Mutating a minibinder against a Niabella sigma factor

The target was an ECF-subfamily RNA polymerase sigma-70 factor from Niabella.

Target sequence: MKTEEITFIKGLKNGETLAYTRIYDLYHERLYSFVIRFVKVPELAEDILQEVFLTLWKVRERVDSEQSLQAYLYKISRNCVFKALKKNARQQQFRERIMAASGAGAKTASDEERLTWKEYENILTDAIDALPVQRRKVFKLCRDEGKTYDGVAAELGISKNTVKEHMVLATRAIKLHISKYVDFQSLLLFLVLSCM

Starting 78-residue binder: SENEELIKQIIEISKILKEFMKEQISQILGVAELIELSDDPDEEEIKFLKDLMEGLLDLTKEAFSKIKKIIEKIKKNQ

Backbone model:
Amino acid sequence: MKTEEITFIKGLKNGETLAYTRIYDLYHERLYSFVIRFVKVPELAEDILQEVFLTLWKVRERVDSEQSLQAYLYKISRNCVFKALKKNARQQQFRERIMAASGAGAKTASDEERLTWKEYENILTDAIDALPVQRRKVFKLCRDEGKTYDGVAAELGISKNTVKEHMVLATRAIKLHISKYVDFQSLLLFLVLSCM
Amino acid sequence: SENEELIKQIIEISKILKEFMKEQISQILGVAELIELSDDPDEEEIKFLKDLMEGLLDLTKEAFSKIKKIIEKIKKNQ
């Protein structure tokens, strides 16, 4: 940890506004570059940054002076981004638009619709079955029922970081497998299935 | 004519679905990346990712079902 960073942390913990301002000046641009990757809207990204720095100020006495200030600020930023993404989910708005465009309402899947889904499920199943055995197990356990990475790690006798790595690689491989399909309607449905 | 209006409905639903797919896939990938950056993601974060994926699948199935019903109406009118 840099000596200058330790000084700013100590000033921050003592409530010194100069230290807070210097921390803001040092990190604002880097944190903005991180946040905008996720929220895509400049005004929302600035709102999130305000929340990040307000949170830092509120919890300033709990900041560990022996840990990286940068790592701590990114942790706050990650949590603020997650809350913003959760708050701004738009699935119900899209559902309402589709209902309006279609004019009418019954929504029970027909036998034909079930057969079509079976074809798309087979494409996803093939992508999953192409995964190495342990990576496939990790993916299925995480997808199927509410298991945390810690729970999967304990069940399979591997580290949590190994579970995380398997999930990243599994998702990437499934996405690449399905991306081979170029028909617009099939591509849309296959991308939906790739996120299962 | 009735078939022209039905075709307009298919086009509109397809445009909305394309927009929805683009936005939701971006959100799913972003949330997955946020979870990867955490040392210990909690159950709420994993549940939110699962809910996004299920919602994407459910709404896409719903839209596809509506498009198929409209196509069946067009075929019957011919």

Nothing here was measured: the structures and outcomes are all computed predictions.

In the first round, the I16L/L34A/E62F variant was predicted to perform worse than the starting design, which remained the running best. The model could not place it reliably. Binder L34 had sat among target F38, R78, V81 and F82, a site alanine could hardly fill, while E62F removed a salt bridge to target R95 and I16L reshaped a side chain lying against target R97 and I98. Any of these could have been responsible.

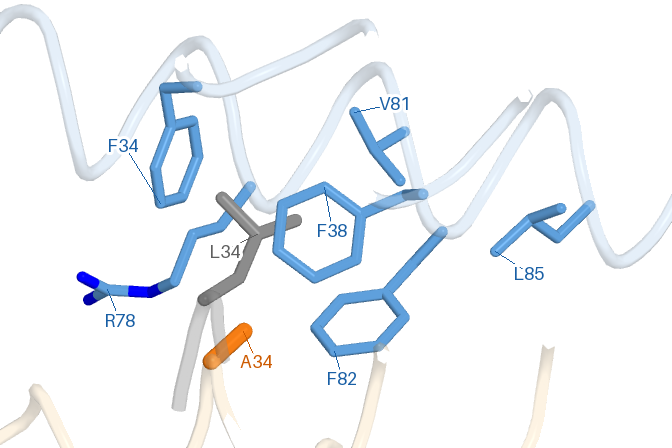
L34A beside target F38, R78, V81 and F82, with the old side chain gray, the new one orange and target residues blue. The close-ups each come from a single predicted structure, whose polar contacts are dashed; the text counts only contacts that most of the models share.

Next came L57I/F64M, which preserved predicted binding and was not kept. In the binder's second helix, L57 had touched target W117, and F64 target T116 and L189. Neither replacement found a consistent partner, suggesting that those contacts contributed little.

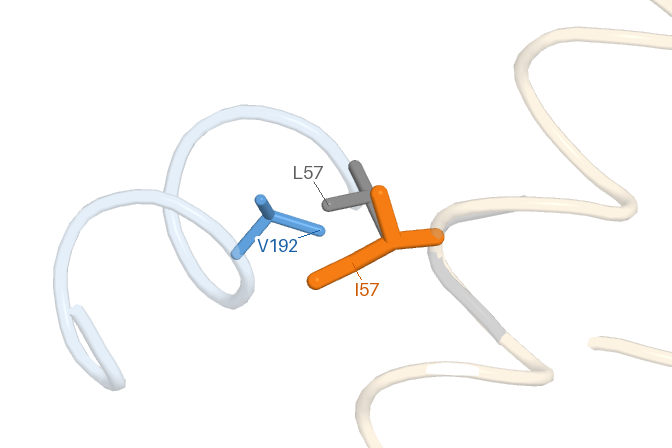
L57I near target V192, with the old binder superimposed on the new pose.

E23Q/L52I was modelled as a weaker binder and set aside. In the first helix, glutamine 23 still lay against target F94 but traded the salt bridge to target R90 for a hydrogen bond to the backbone of target N88. Isoleucine 52 kept its backbone hydrogen bond to target Q91. The lost charge pair is a plausible cause, although binder E36 gained another with target K175, and isoleucine also suits a helix less well than leucine.

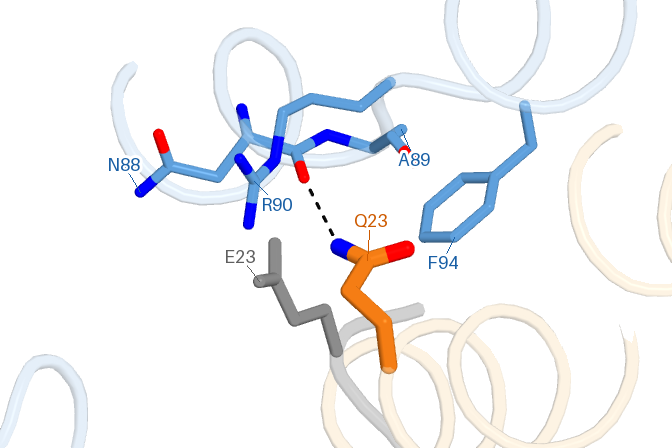
E23Q with target N88, R90 and F94.

After L37Y/D40W/E44Y, the binder was expected to hold the target more loosely, and no dependable pose emerged. Three aromatics had been placed in and around the loop between its helices, replacing a leucine against target F34, an aspartate near target K164 and a glutamate paired with target K86. Added bulk or lost negative charge may explain the result. The running best stood.

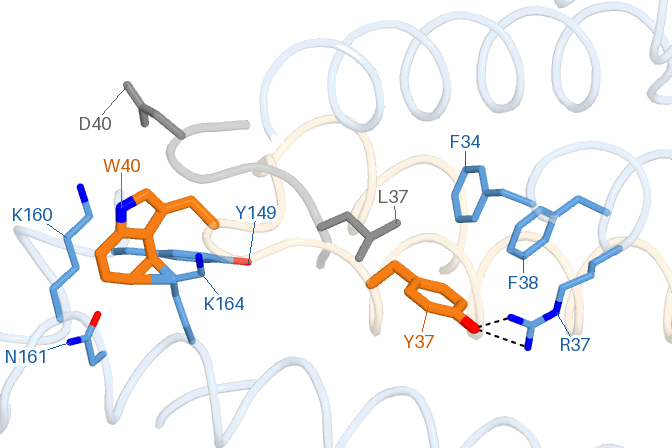
L37Y and D40W with target F34, F38, K160 and K164.

With Q27K/L37G/F48L, the modelled interface was likely worse, and the variant was dropped. Its placement was again uncertain. Glycine removed the side chain that had met target F34, and leucine offered less surface than binder F48 had laid against target F82, L85 and K86. Binder Q27 had only grazed the target, so I suspect the lost packing, without being able to separate the three.

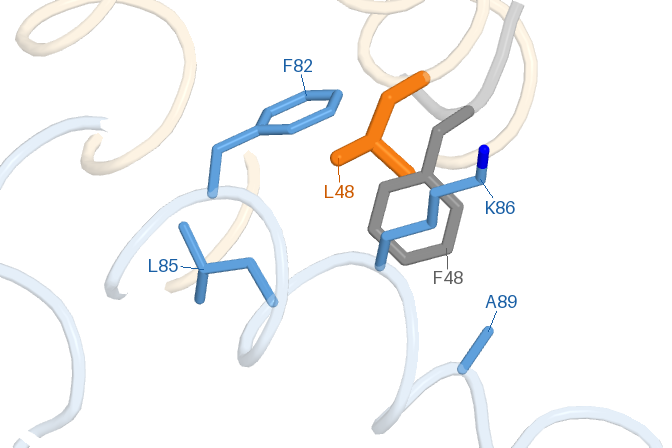
F48L with target F82, L85, K86 and A89.

The E45M/L57I variant performed on par with the running best in the prediction and was not retained. Methionine 45 gave up the salt bridge to target R78 but stayed against target F82, while isoleucine 57 met target Y120 instead of W117. That salt bridge seemed dispensable here, and isoleucine had now been tolerated at 57 in two combinations.

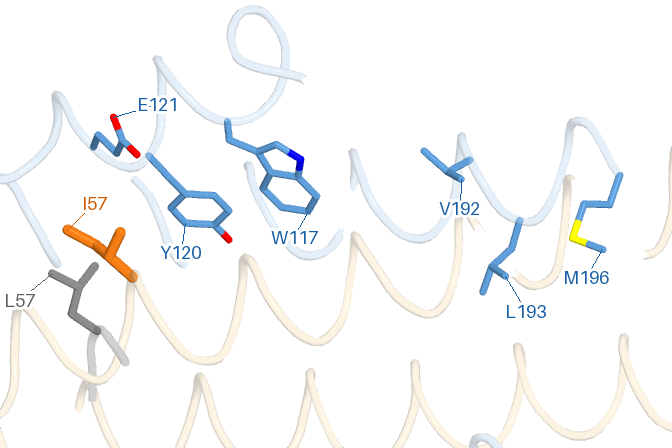
L57I with target W117, Y120 and E121.

L59I/F64M/K69E strengthened predicted binding and became the running best. Along the second helix, residue 59 shifted from target F94, R95 and I98 to Q91 and R95, and residue 64 from target T116 and L189 to L188. Glutamate 69 only brushed target K107 and T108. Binder I16, F48 and M53 also gained contacts with target F94, A89 and L124, respectively. The benefit may have come from better seating overall, since F64M had brought no gain when paired with L57I.

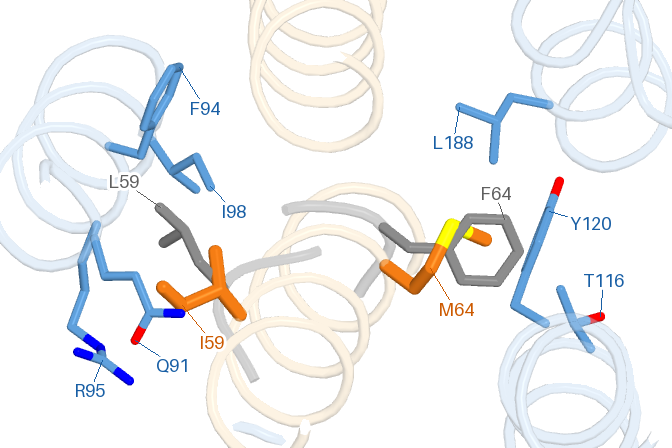
F64M and L59I with target Q91, R95, I98 and L188.

K50S/M64L/E69K was computed to be about as effective a binder as the new running best and was not adopted. Serine 50 settled against target R143, leucine 64 moved to target W117 and Y120, and the restored lysine 69 hydrogen-bonded to the backbone of target T108. Unless the effects cancelled, neither methionine at 64 nor an acid at 69 was essential.

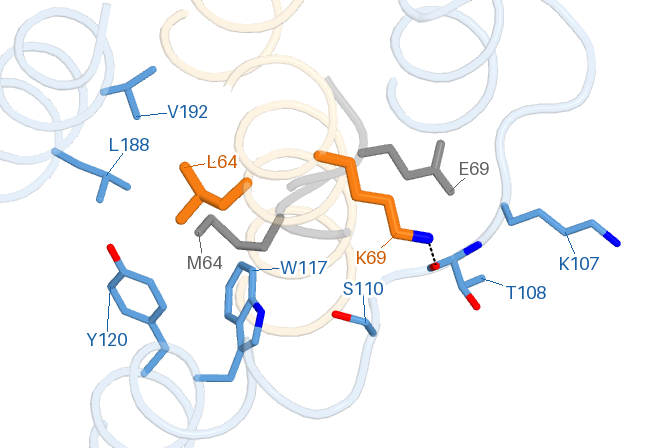
M64L and E69K with target K107, T108, W117 and Y120.

After K18I/A32P/K50R, the binder was predicted to hold on far more loosely, and the variant was discarded. Isoleucine 18 still met target Q185, but residues 32 and 50 lost their light contacts, the pose shifted, and binder Q24 left target Q91. Proline lacks the backbone NH that a helix needs and may have distorted the first helix. Arginine 50 also kept a positive charge where lysine had approached target R143.

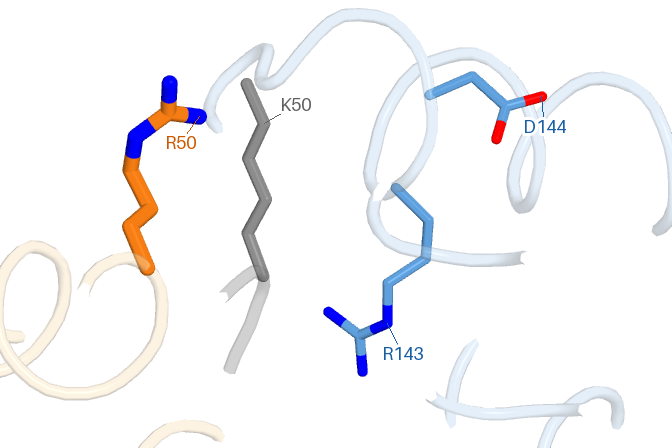
K50R with target R143 and D144.

The modelled interface for Q27M/E36I was likely equal to that of the running best, which stayed in place. Methionine 27 reached target L85 and A89, and isoleucine 36 added target T171 to the existing V168 contact. Binder L57 and M64, however, left target E121 and L188, possibly offsetting the extra packing.

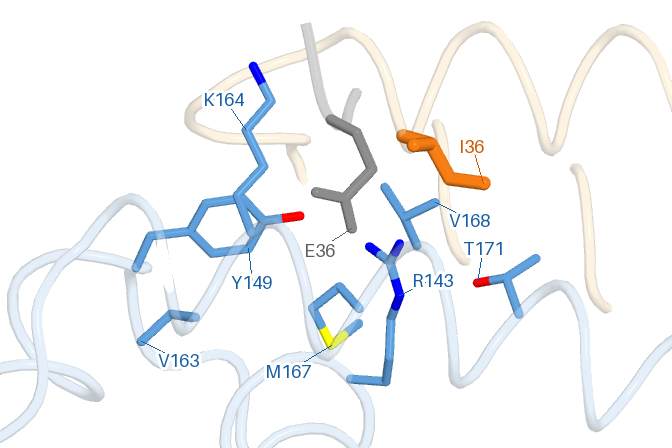
E36I with target M167, V168 and T171.

In the model, the E36W/D39S/T60W variant performed worse than the running best and went no further. Tryptophan 36 stayed on target V168, and serine 39 made a backbone hydrogen bond with target K160. Binder T60 had fitted against target W117 and Y120, but tryptophan there made no lasting contact. The pose moved, separating binder L17, L29 and M53 from target L188, K175 and L124, which suggests that one or both large rings did not fit.

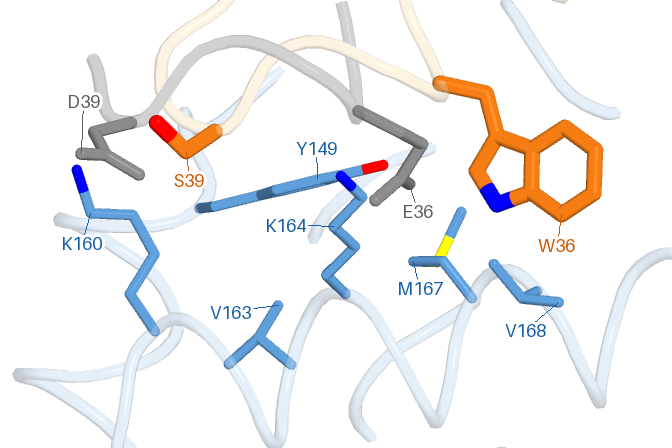
E36W and D39S with target K160, K164 and V168.

L57P/T60P weakened predicted binding and was not carried forward. Residue 57 exchanged target E121 and L124 for W117, while residue 60 lost target W117 and scarcely reached Y120. Two prolines a turn apart probably strained the second helix. The first helix was affected too, with binder Q24 losing its hydrogen bond to target Q91.

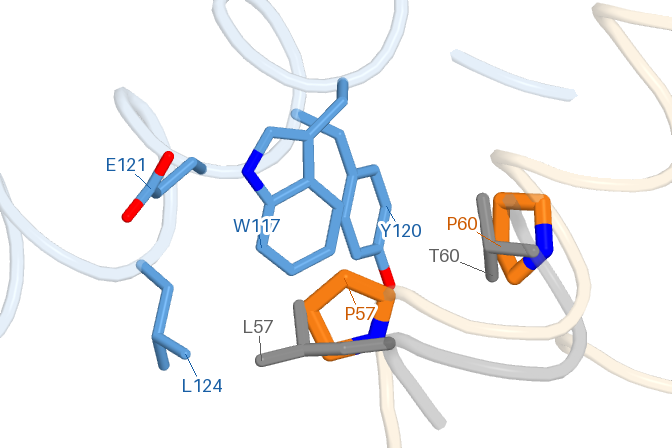
L57P and T60P with target W117, Y120, E121 and L124.

M21Q/K50E was predicted to be a stronger binder and took over as the running best. Glutamine 21 gave up methionine's contact with target F184 and only skimmed Q185. Glutamate 50 rested against target R143, which lysine had hardly reached, and binder D40 gained a salt bridge to target K164. The charge reversal is the more appealing explanation, since serine at 50 had appeared in a neutral variant and arginine in a much weaker one, but it was never tested alone.

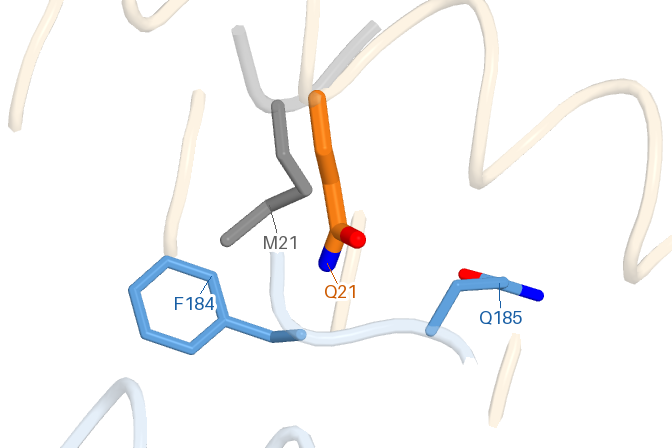
M21Q with target F184 and Q185.

After F20R/K22E/Q24K, the expected hold on the target was far looser, with no credible pose, and the running best was unchanged. Binder F20 had lain against target Q91 and F94, and Q24 had hydrogen-bonded to target Q91, whereas K22 had no regular partner. Replacing the ring and amide with positive charges, close to target R90 and R95, probably cost packing and added repulsion.

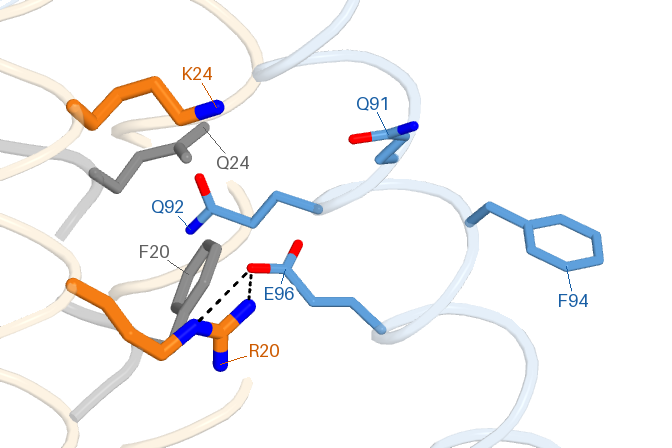
F20R and Q24K with target Q91 and F94.

With D40E/K66F/I70L, the modelled interface was likely better, and all three mutations were kept. In the loop, the longer glutamate 40 paired with target K160 and reached Y149, hydrogen-bonding to its backbone, while binder D39 took over target K164. Phenylalanine 66 spread across target I98, S102, A106 and K107, where lysine had touched M99 and S102. Leucine 70 just reached target S102. Both the loop's charge pairs and the broader aromatic packing could have helped, even though binder L37 left target F34.

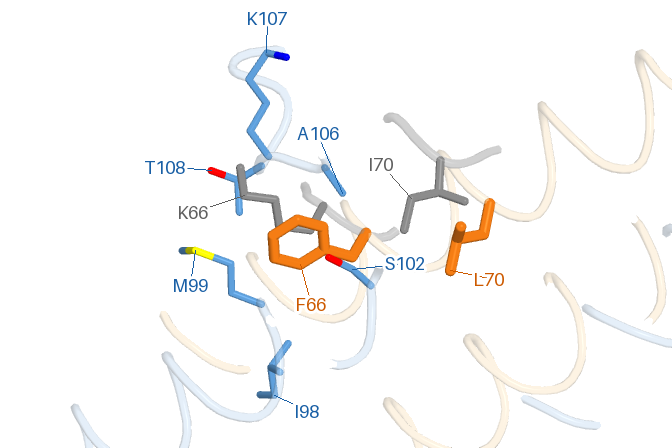
K66F and I70L with target I98, S102, A106 and K107.

That variant was the overall best. It carried M21Q/D40E/K50E/L59I/F64M/K66F/K69E/I70L and was predicted to bind far better than the start, with a confidently modelled interface.

Final sequence: SENEELIKQIIEISKILKEFQKEQISQILGVAELIELSDEPDEEEIKFLEDLMEGLLDITKEAMSFIKELIEKIKKNQ

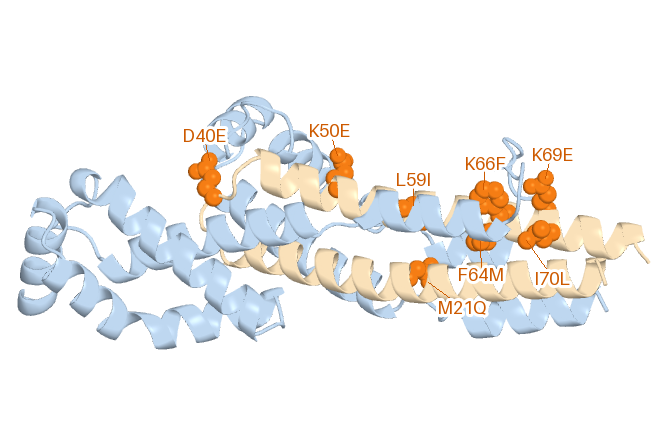
The final complex, with the target pale blue, the binder pale orange and side chains that differ from the start as orange spheres.

The predictions favored two unbroken helices with nonpolar side chains on the target's hydrophobic patches. On the binder, that meant L34 and F48 around target F82, I16 and F20 against target F94, and I59 and F66 along the stretch from target Q91 to K107. Binder Q24 supplied an amide for target Q91. Positions 57 and 64 accepted more than one hydrophobic side chain.

The models also favored acids facing the target's many basic residues. In the final design, binder E23 paired with target R90, D39 with K164, E40 with K160, E44 with K86, E50 with R143 and E62 with R95. Not every such pair seemed necessary, as E45 could be replaced without a predicted loss.

The predictions argued against helical prolines, positive charges at binder positions 20 and 24, smaller side chains at 34 and 48, tryptophans at 36 and 60, and a cluster of aromatics around the loop. Because every round changed several residues, these preferences are better supported as combinations than as rules for single positions.